Researcher: The target is Ras-related protein Rab-36 from Bdelloidea: MPISNLTNGISSDRKIDQFEPPYGYLSSIDPIPSFDENVINYSTNQRSQKSSNLLCKLVLIGDVAVGKSSLATRLCHQTFDRNYKATIGVDFEVERFLILGAPLSLQIWDTAGQERFKCIAAAYYRGAHVIIAVFDMNDLDTLKSAERWINEALQITITDNPLIYLVGSKRDLITDKKTFTKTEQLARIVAKRVNAEFWSISSLTGYQVEEFFKRVACVSYQMLVKQQLTSPNTSIEKITTKTQLAANLNLTIDSISKQKSNDNCCNTV

The starting minibinder is: RVREVIEQLDPNVQAYLRDAARQASDPDVSDGVRRNARRQLGQNRRWLKRRYGLSDDEVDEVLAELARQ

The two are predicted to dock like this:
């Protein structure tokens, strides 16, 4: 096991047995967060079976300089050379979890600056289960941009109901409570419009970063399990138009993709 | 060359690529799992080619070697 995985005690934080609540959860008002019963039953039955590692694709989007790459680094516990490579193009890291004892892998994609060109390849979004749109809590224009990025991603993805997170970065730079409250109110309005879950975080201090990562892992695991339980072949709520666009794009962008993965399957989903 | 690429990959990335390659052709996993793995492999193949300057054949060898481990 790489030592970087233990930098903040993550070994225990990678094993998750309780459903992580959403941002702003108040135990006196909000329902107790829990995994759905069928997800718990699925996970309990894993111990007697060869379980498949659930593979979850997660994409980071947002304007340049909102701290998108810093968030990715903090989530991945300083994985080697990500911030130091100055890589042009898209790159990813992988974080592995045990959720209710079952394995889950999050593949976390970051454009590394390609978002400036507004022509992020559709393959970046294809098959994404989770969209994390990052904005700077200190620059509300980046909040407007994040909504635009989310809407663009949703037009391209073939997943009918991707999980959407709207993340306000650089929380540590806001010292005035009134300004902070106003910014969160605006962000929650945007999040509601795009059906996203809002989080305020600081990659610098670690504020809410671990909680956010656990939340994403829990909700992603539950979503993927439910998809397995309801249809081994295809989700019946799948929008055909999105599926056909994704299949056509894979054919044009990835000339080496296998014909079996040519996503005739994706068309039916 | 293939071994050198694999040795440069973070262990979590190796595990992910291994699982994706195995699931993509595994008749015993659900159709949804297999389709997802195939979709992810398409993007991952392009990433390997760009990141390491690999030919199509070299990428196939990397993924096949990972799947055997």
């Amino acid at each position: 096991m790489p030592i970087s995985n233990l930098t903040n005690g993550i070994s225990s934080d990678r094993k998750i047995d309780q459903f992580e609540p959403p941002y702003g959860y108040l135990s006196s008002i909000d329902p107790i967060p829990s995994f759905d019963e069928n997800v718990i039953n699925y996970s309990t039955n894993q111990r007697s079976q060869k379980s498949s590692n659930l593979l979850c694709k997660l994409v980071l989007i947002g304007d340049v300089a909102v701290g998108k790459s810093s968030l990715a680094t903090r989530l991945c516990h300083q994985t080697f050379d990500r911030n130091y490579k100055a890589t042009i193009g898209v790159d990813f890291e992988v974080e592995r979890f045990l959720i209710l004892g079952a394995p889950l892998s999050l593949q976390i994609w970051d454009t590394a600056g390609q978002e400036r060109f507004k022509c992020i390849a559709a393959a970046y979004y294809r098959g994404a289960h989770v969209i994390i749109a990052v904005f700077d809590m200190n620059d509300l224009d980046t909040l407007k941009s994040a909504e635009r990025w989310i809407n663009e991603a949703l037009q391209i993805t073939i997943t009918d109901n991707p999980l959407i997170y709207l993340v306000g970065s650089k929380r540590d730079l806001i010292t005035d409570k009134k300004t902070f409250t106003k910014t969160e109110q605006l962000a929650r309005i945007v999040a509601k419009r795009v059906n996203a879950e809002f989080w305020s975080i600081s990659s610098l201090t670690g504020y809410q970063v671990e909680e956010f990562f656990k939340r994403v892992a829990c909700v992603s695991y539950q979503m993927l399990v439910k998809q397995q339980l309801t249809s081994p072949n295809t989700s019946i709520e799948k929008i055909t138009t999105k599926t056909q666009l994704a299949a056509n794009l894979n054919l044009t962008i990835d000339s080496i993709s296998k014909q079996k993965s040519n996503d005739n399957c994706c068309n039916t989903v | 060359r293939v071994r050198e690429v694999i040795e440069q990959l973070d262990p979590n990335v190796q595990a992910y690529l291994r699982d994706a390659a195995r699931q993509a052709s595994d008749p015993d996993v659900s159709d949804g799992v297999r389709r997802n793995a195939r979709r992810q492999l398409g993007q991952n193949r392009r990433w390997l080619k760009r990141r390491y300057g690999l030919s199509d054949d070299e990428v196939d060898e990397v993924l096949a070697e990972l799947a055997r481990q």

All structures here are modelled, so every binding effect is a prediction, not a measurement.

With phenylalanine in place of the binder's Tyr16 and methionine in place of Gln40, is binding tightened or loosened?

Modeller: Greatly loosened, the predictions suggest. In the parent, Tyr16 in helix 2 lies against target Leu55, Val94 and Ser105 and hydrogen-bonds to Gln107. Gln40 in helix 3 bonds to the target's Gly127 backbone. Neither replacement can make those bonds, but with no reliable pose, the cause is unclear.

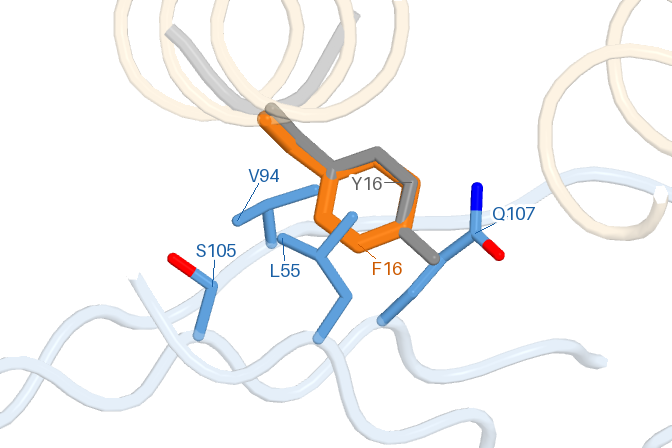
Phenylalanine in place of Tyr16, overlaid on the parent's pose near Leu55, Val94 and Gln107, with the old side chain gray, the new orange and target residues blue. Throughout, dashed lines are the polar contacts of just the one model drawn; some don't hold up in repeat predictions, and the text doesn't count them.

Researcher: Is methionine in place of Val13, with glutamate in place of Arg50, favourable?

Modeller: Unfavourable, as modelled. Binder position 13 keeps target Phe92 but trades Val94 for Glu93, while Glu50 reaches target Ile88. A charge may suit that hydrophobic neighbour poorly, though either change could be responsible.

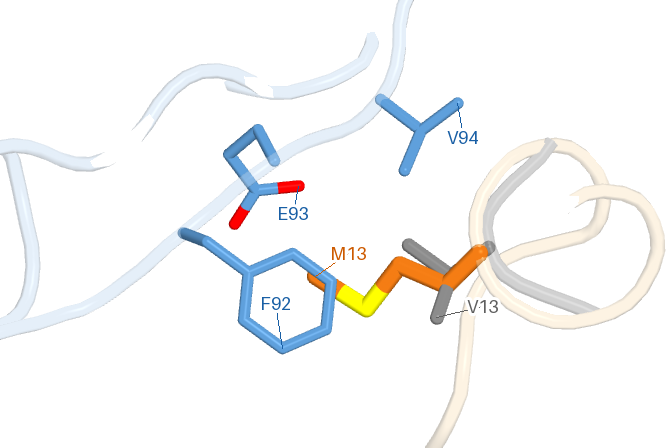
Methionine in place of Val13, with target Phe92, Glu93 and Val94.

Researcher: What do phenylalanine in place of Ala20 and leucine in place of Gly32 do?

Modeller: They sharply loosen the predicted interaction, leaving no dependable pose. The small originals only graze target Leu55 and Pro232 respectively, so there may be little room for bulk.

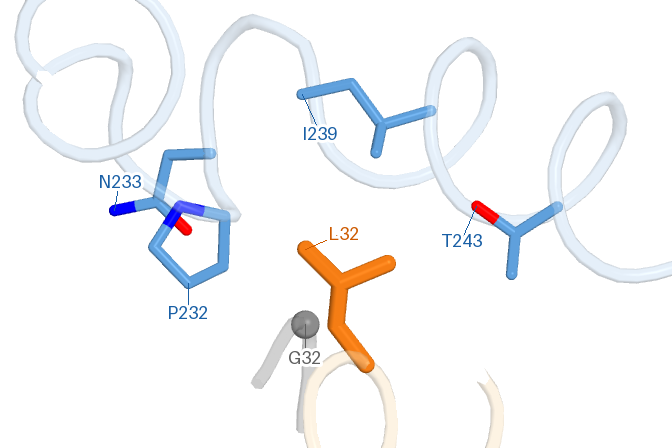
Leucine in place of Gly32, with target Pro232 and Asn233.

Researcher: Does tyrosine in place of Arg45 tighten or loosen binding?

Modeller: It loosens it, by the look of the model. This helix 3 position had no lasting contact. Tyrosine meets target Ile256 and Ser257, and the binder shifts, gaining other contacts near the target's C-terminus and losing the Gly127 bond. Extra contacts need not mean a better fit.

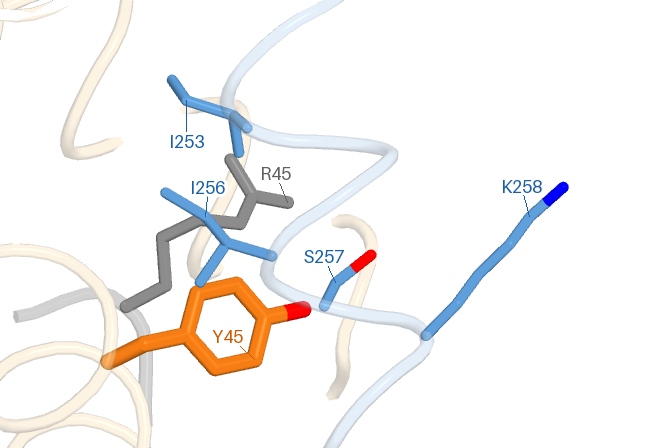
Tyrosine in place of Arg45, with target Ile256 and Ser257.

Researcher: How about methionine in place of Asp19, with aspartate in place of Arg35?

Modeller: Strongly unfavourable in the prediction, with no trustworthy pose. Methionine cannot reproduce Asp19's hydrogen bond to target Asn53, and the other change reverses a charge near target Thr234. Either could matter.

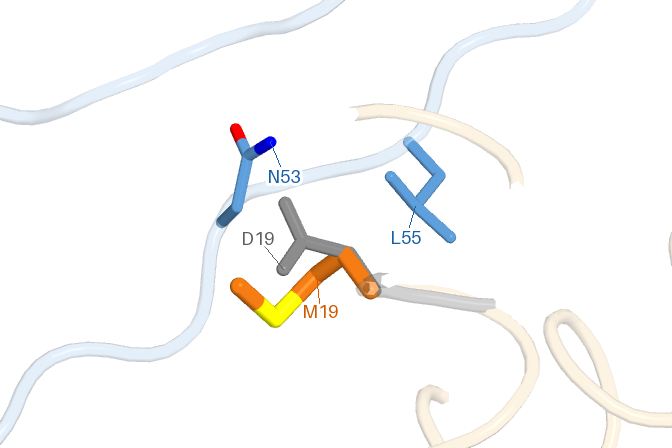
Methionine in place of Asp19, overlaid on the parent's pose by target Asn53 and Leu55.

Researcher: What does glutamine in place of Arg38 do to the interaction?

Modeller: Nothing notable; predicted binding holds. Arg38 had no steady partner, whereas glutamine touches target Thr252. Binder Arg39 and Gln40 lose their contacts with target Gly127, apparently at little net cost. The parent stays.

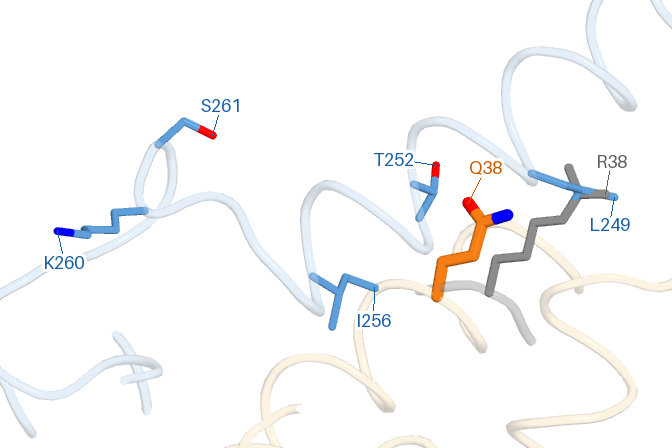
Glutamine in place of Arg38, with target Leu249 and Thr252.

Researcher: With only methionine in place of Gln40, is binding tighter or looser?

Modeller: Much looser, according to the model. Methionine forgoes the Gly127 bond and settles against target Leu55, Cys56, Lys57 and Gln107. Meanwhile, binder Tyr16 loses target Ser105, and binder Trp47 loses target Trp109. Since the previous variant tolerates losing that bond, disturbed packing seems the likelier cause.

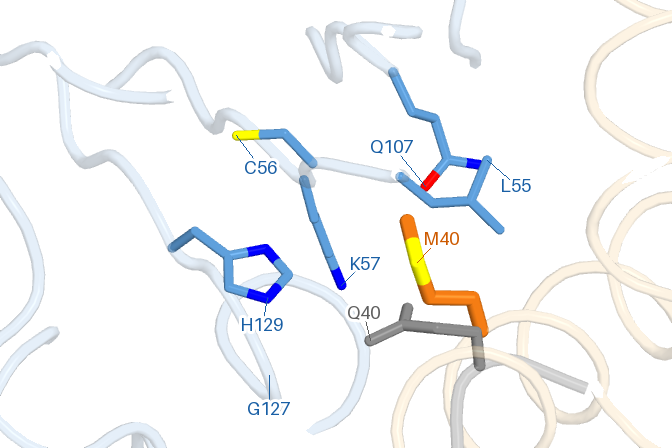
Methionine in place of Gln40, with target Leu55, Lys57, Gln107 and Gly127.

Researcher: Is glutamine in place of Asn36, with phenylalanine in place of Gly42, favourable or unfavourable?

Modeller: Very unfavourable, as computed, and no convincing pose emerges. Asn36 bonds to the backbone of target Leu55, which may require its exact reach. However, a large ring at Gly42, which had no regular target contact, could also disrupt the binder.

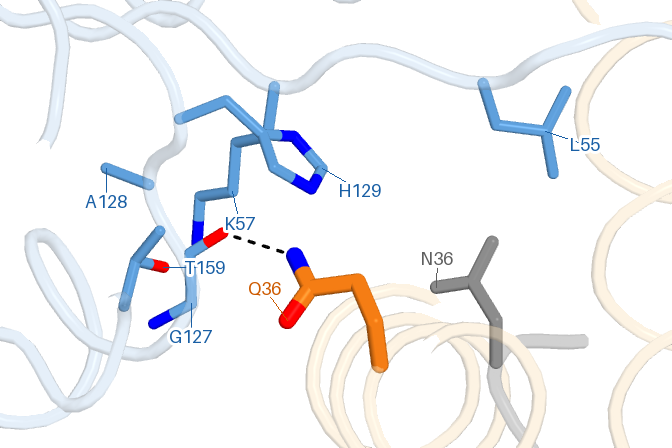
Glutamine in place of Asn36, with target Leu55, Lys57 and His129.

Researcher: What about glutamate in place of Arg45?

Modeller: Nothing much changes in predicted binding, so the parent stays. Neither side chain holds a target contact, which may be why reversing the charge is tolerated.

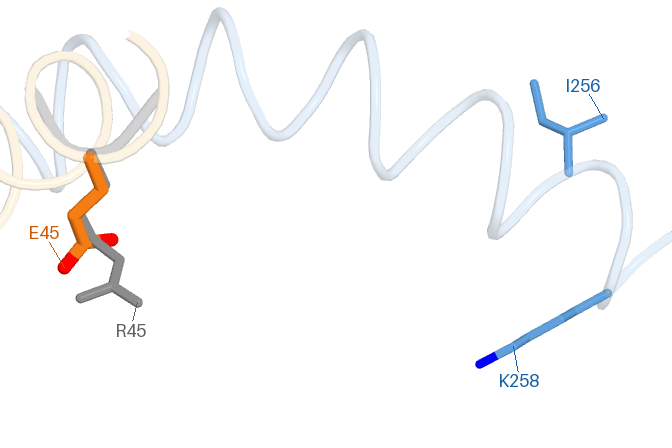
Glutamate in place of Arg45, with target Ile256 and Lys258.

Researcher: Do tyrosine in place of Arg39 and methionine in place of Asp56 tighten or loosen binding?

Modeller: Seemingly neither, in the model, and the parent is kept. Tyr39 retains target Ile158 and exchanges Gly127 for Arg126, suggesting that this position needs no positive charge. Position 56, in helix 4, stays out of steady contact.

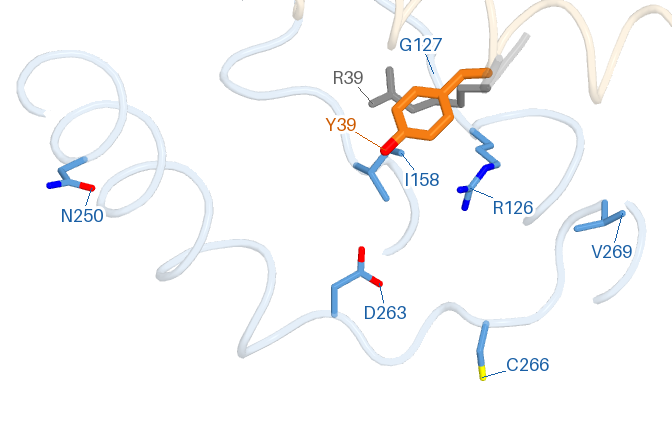
Tyrosine in place of Arg39, with target Arg126, Gly127 and Ile158.

Researcher: Is tryptophan in place of Ala15, with histidine in place of Arg46, favourable?

Modeller: It is predicted to be highly unfavourable. Trp15 keeps alanine's contact with target Arg96 and adds Asn5 and Leu6, while His46 loses a faint touch on target Ala123. The binder moves, perhaps to accommodate the large ring, but the contacts don't settle the cause.

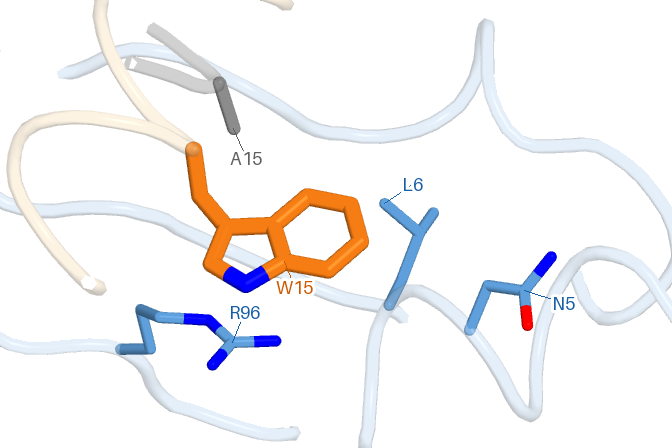
Tryptophan in place of Ala15, with target Asn5, Leu6 and Arg96.

Researcher: What do threonine in place of Val13 and phenylalanine in place of Arg39 do?

Modeller: They tighten the modelled interaction, and this variant becomes the parent. Thr13, similar in shape to valine, keeps target Phe92 but loses Val94. Phe39 gives up arginine's contacts with target Gly127 and Ile158. These losses don't explain the gain, which may come from the shifted pose: binder Val29 and Asp31 now hydrogen-bond to target Asn233 and Thr234 respectively.

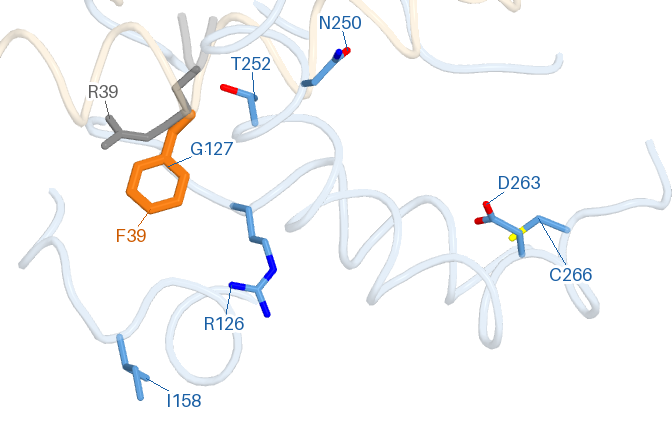
Phenylalanine in place of Arg39, with target Arg126, Gly127 and Ile158.

Researcher: With isoleucine in place of Val33, is binding tightened or loosened?

Modeller: Tightened, going by the prediction, so this is the new parent. The slightly longer helix 3 side chain keeps target Gln228 and also reaches Leu54. That hydrophobic contact plausibly outweighs binder Asp31 losing contacts with target Pro232 and Thr234.

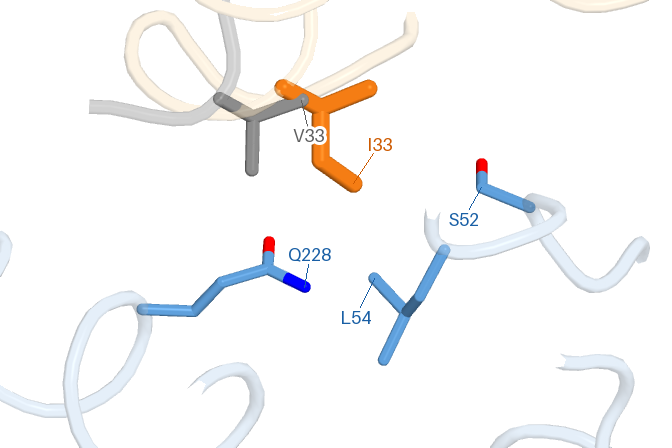
Isoleucine in place of Val33, with target Ser52, Leu54 and Gln228.

Researcher: Is leucine in place of both Ser30 and Arg50 favourable or unfavourable?

Modeller: Favourable, as computed, and both carry forward. In the binder's loop, Leu30 rests against target Gln228, where serine made a hydrogen bond, and binder Ile33's backbone now bonds there. Leu50 packs against target Ile88, which arginine only brushed. That hydrophobic pairing looks better suited than the earlier glutamate, though neither leucine can take sole credit. Binder Gln40 loses its Gly127 bond.

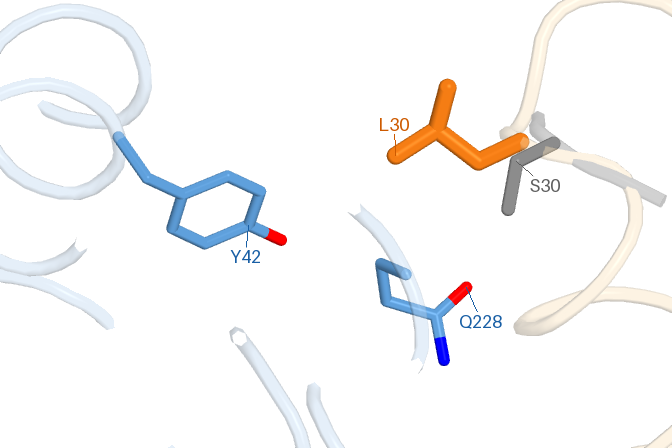
Leucine in place of Ser30, with target Tyr42 and Gln228.

Researcher: What do phenylalanine in place of Tyr16 and isoleucine in place of Val29 do?

Modeller: Little; the predicted interaction holds and the parent stays. Phe16 loses the hydrogen bond to target Gln107 but keeps all of tyrosine's packing, so the ring seems to matter more than the hydroxyl. Position 29 still just skims target Ser52.

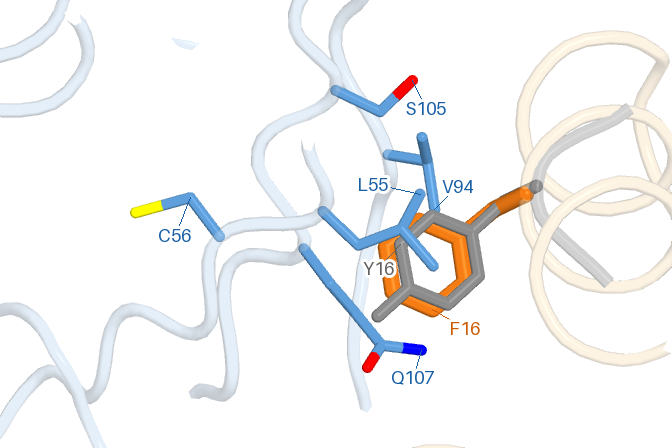
Phenylalanine in place of Tyr16, with target Leu55, Val94, Ser105 and Gln107.

Researcher: With arginine in place of Asp10 and methionine in place of Gln40, is binding tighter or looser?

Modeller: Looser, it appears from the model. Arg10, in a binder loop, turns a like-charge approach to target Glu93 into a salt bridge. But Met40 presses on target Leu55, Lys57 and Gln107, where glutamine made at most light contact, and binder Leu30 leaves target Gln228. Methionine is the likelier culprit, given its effect alone.

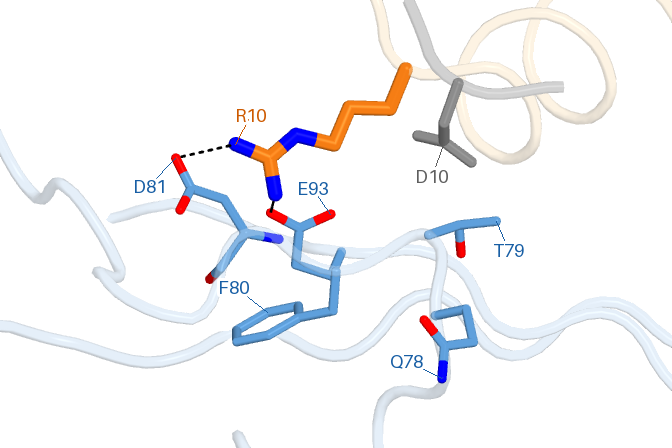
Arginine in place of Asp10, with target Gln78 and Glu93.

Researcher: Is asparagine in place of Gln40, with glutamine in place of Asn44, favourable?

Modeller: Markedly unfavourable, in the prediction. The shorter Asn40 only grazes target Gln107. The longer Gln44 keeps its bond to that residue and adds target Phe92, while binder Ile33 loses target Ser52. Side-chain length may matter here, though the contacts explain little of the drop.

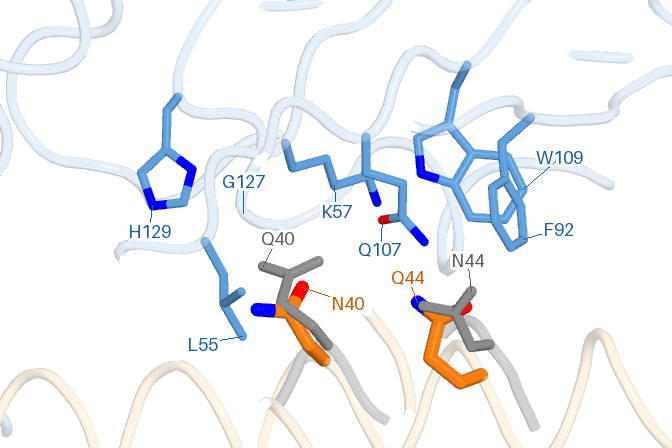
Asparagine in place of Gln40 and glutamine in place of Asn44, with target Lys57, Phe92 and Gln107.

Researcher: Which design is best overall, and what does this target want?

Modeller: The best carries Thr13, Leu30, Ile33, Phe39 and Leu50. It has a confidently modelled interface and is predicted to bind far better than the start: RVREVIEQLDPNTQAYLRDAARQASDPDVLDGIRRNARFQLGQNRRWLKLRYGLSDDEVDEVLAELARQ

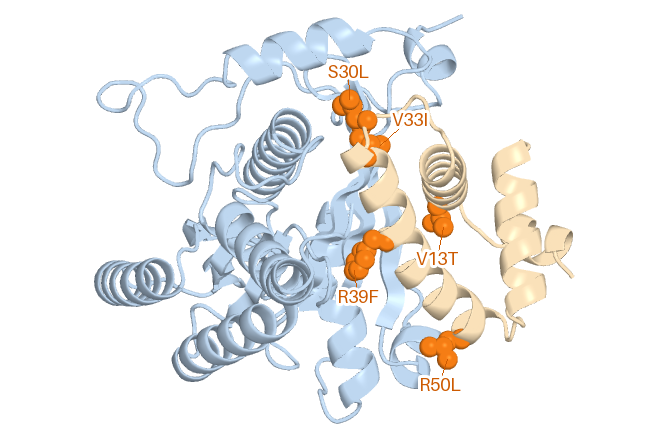
The final complex, with the target pale blue, the binder pale orange and changed side chains as orange spheres.

Modeller: The predictions favour binder helices 2 and 3 lying against the target's strands, with an aromatic ring at 16 over target Leu55 and Val94, a compact residue at 13 by Phe92, and Trp47 against Phe92 and Trp109. They favour keeping the polar binder residues Asn12, Asp19, Gln23, Asn36 and Asn44, which hydrogen-bond to target Val94, Asn53, Leu55 and Gln107, although none is changed alone.

Around that core, they favour aliphatic side chains: Ile33 by target Leu54, Leu30 by Gln228 and Leu50 by Ile88. Binder position 39 accepts an aromatic ring, and 40 fares best as glutamine.

They argue against methionine at 40 and tyrosine at 45. Less certainly, since those changes come in pairs, they discourage bulk at 15, 20, 32 and 42, and longer side chains at 13, 36 and 44.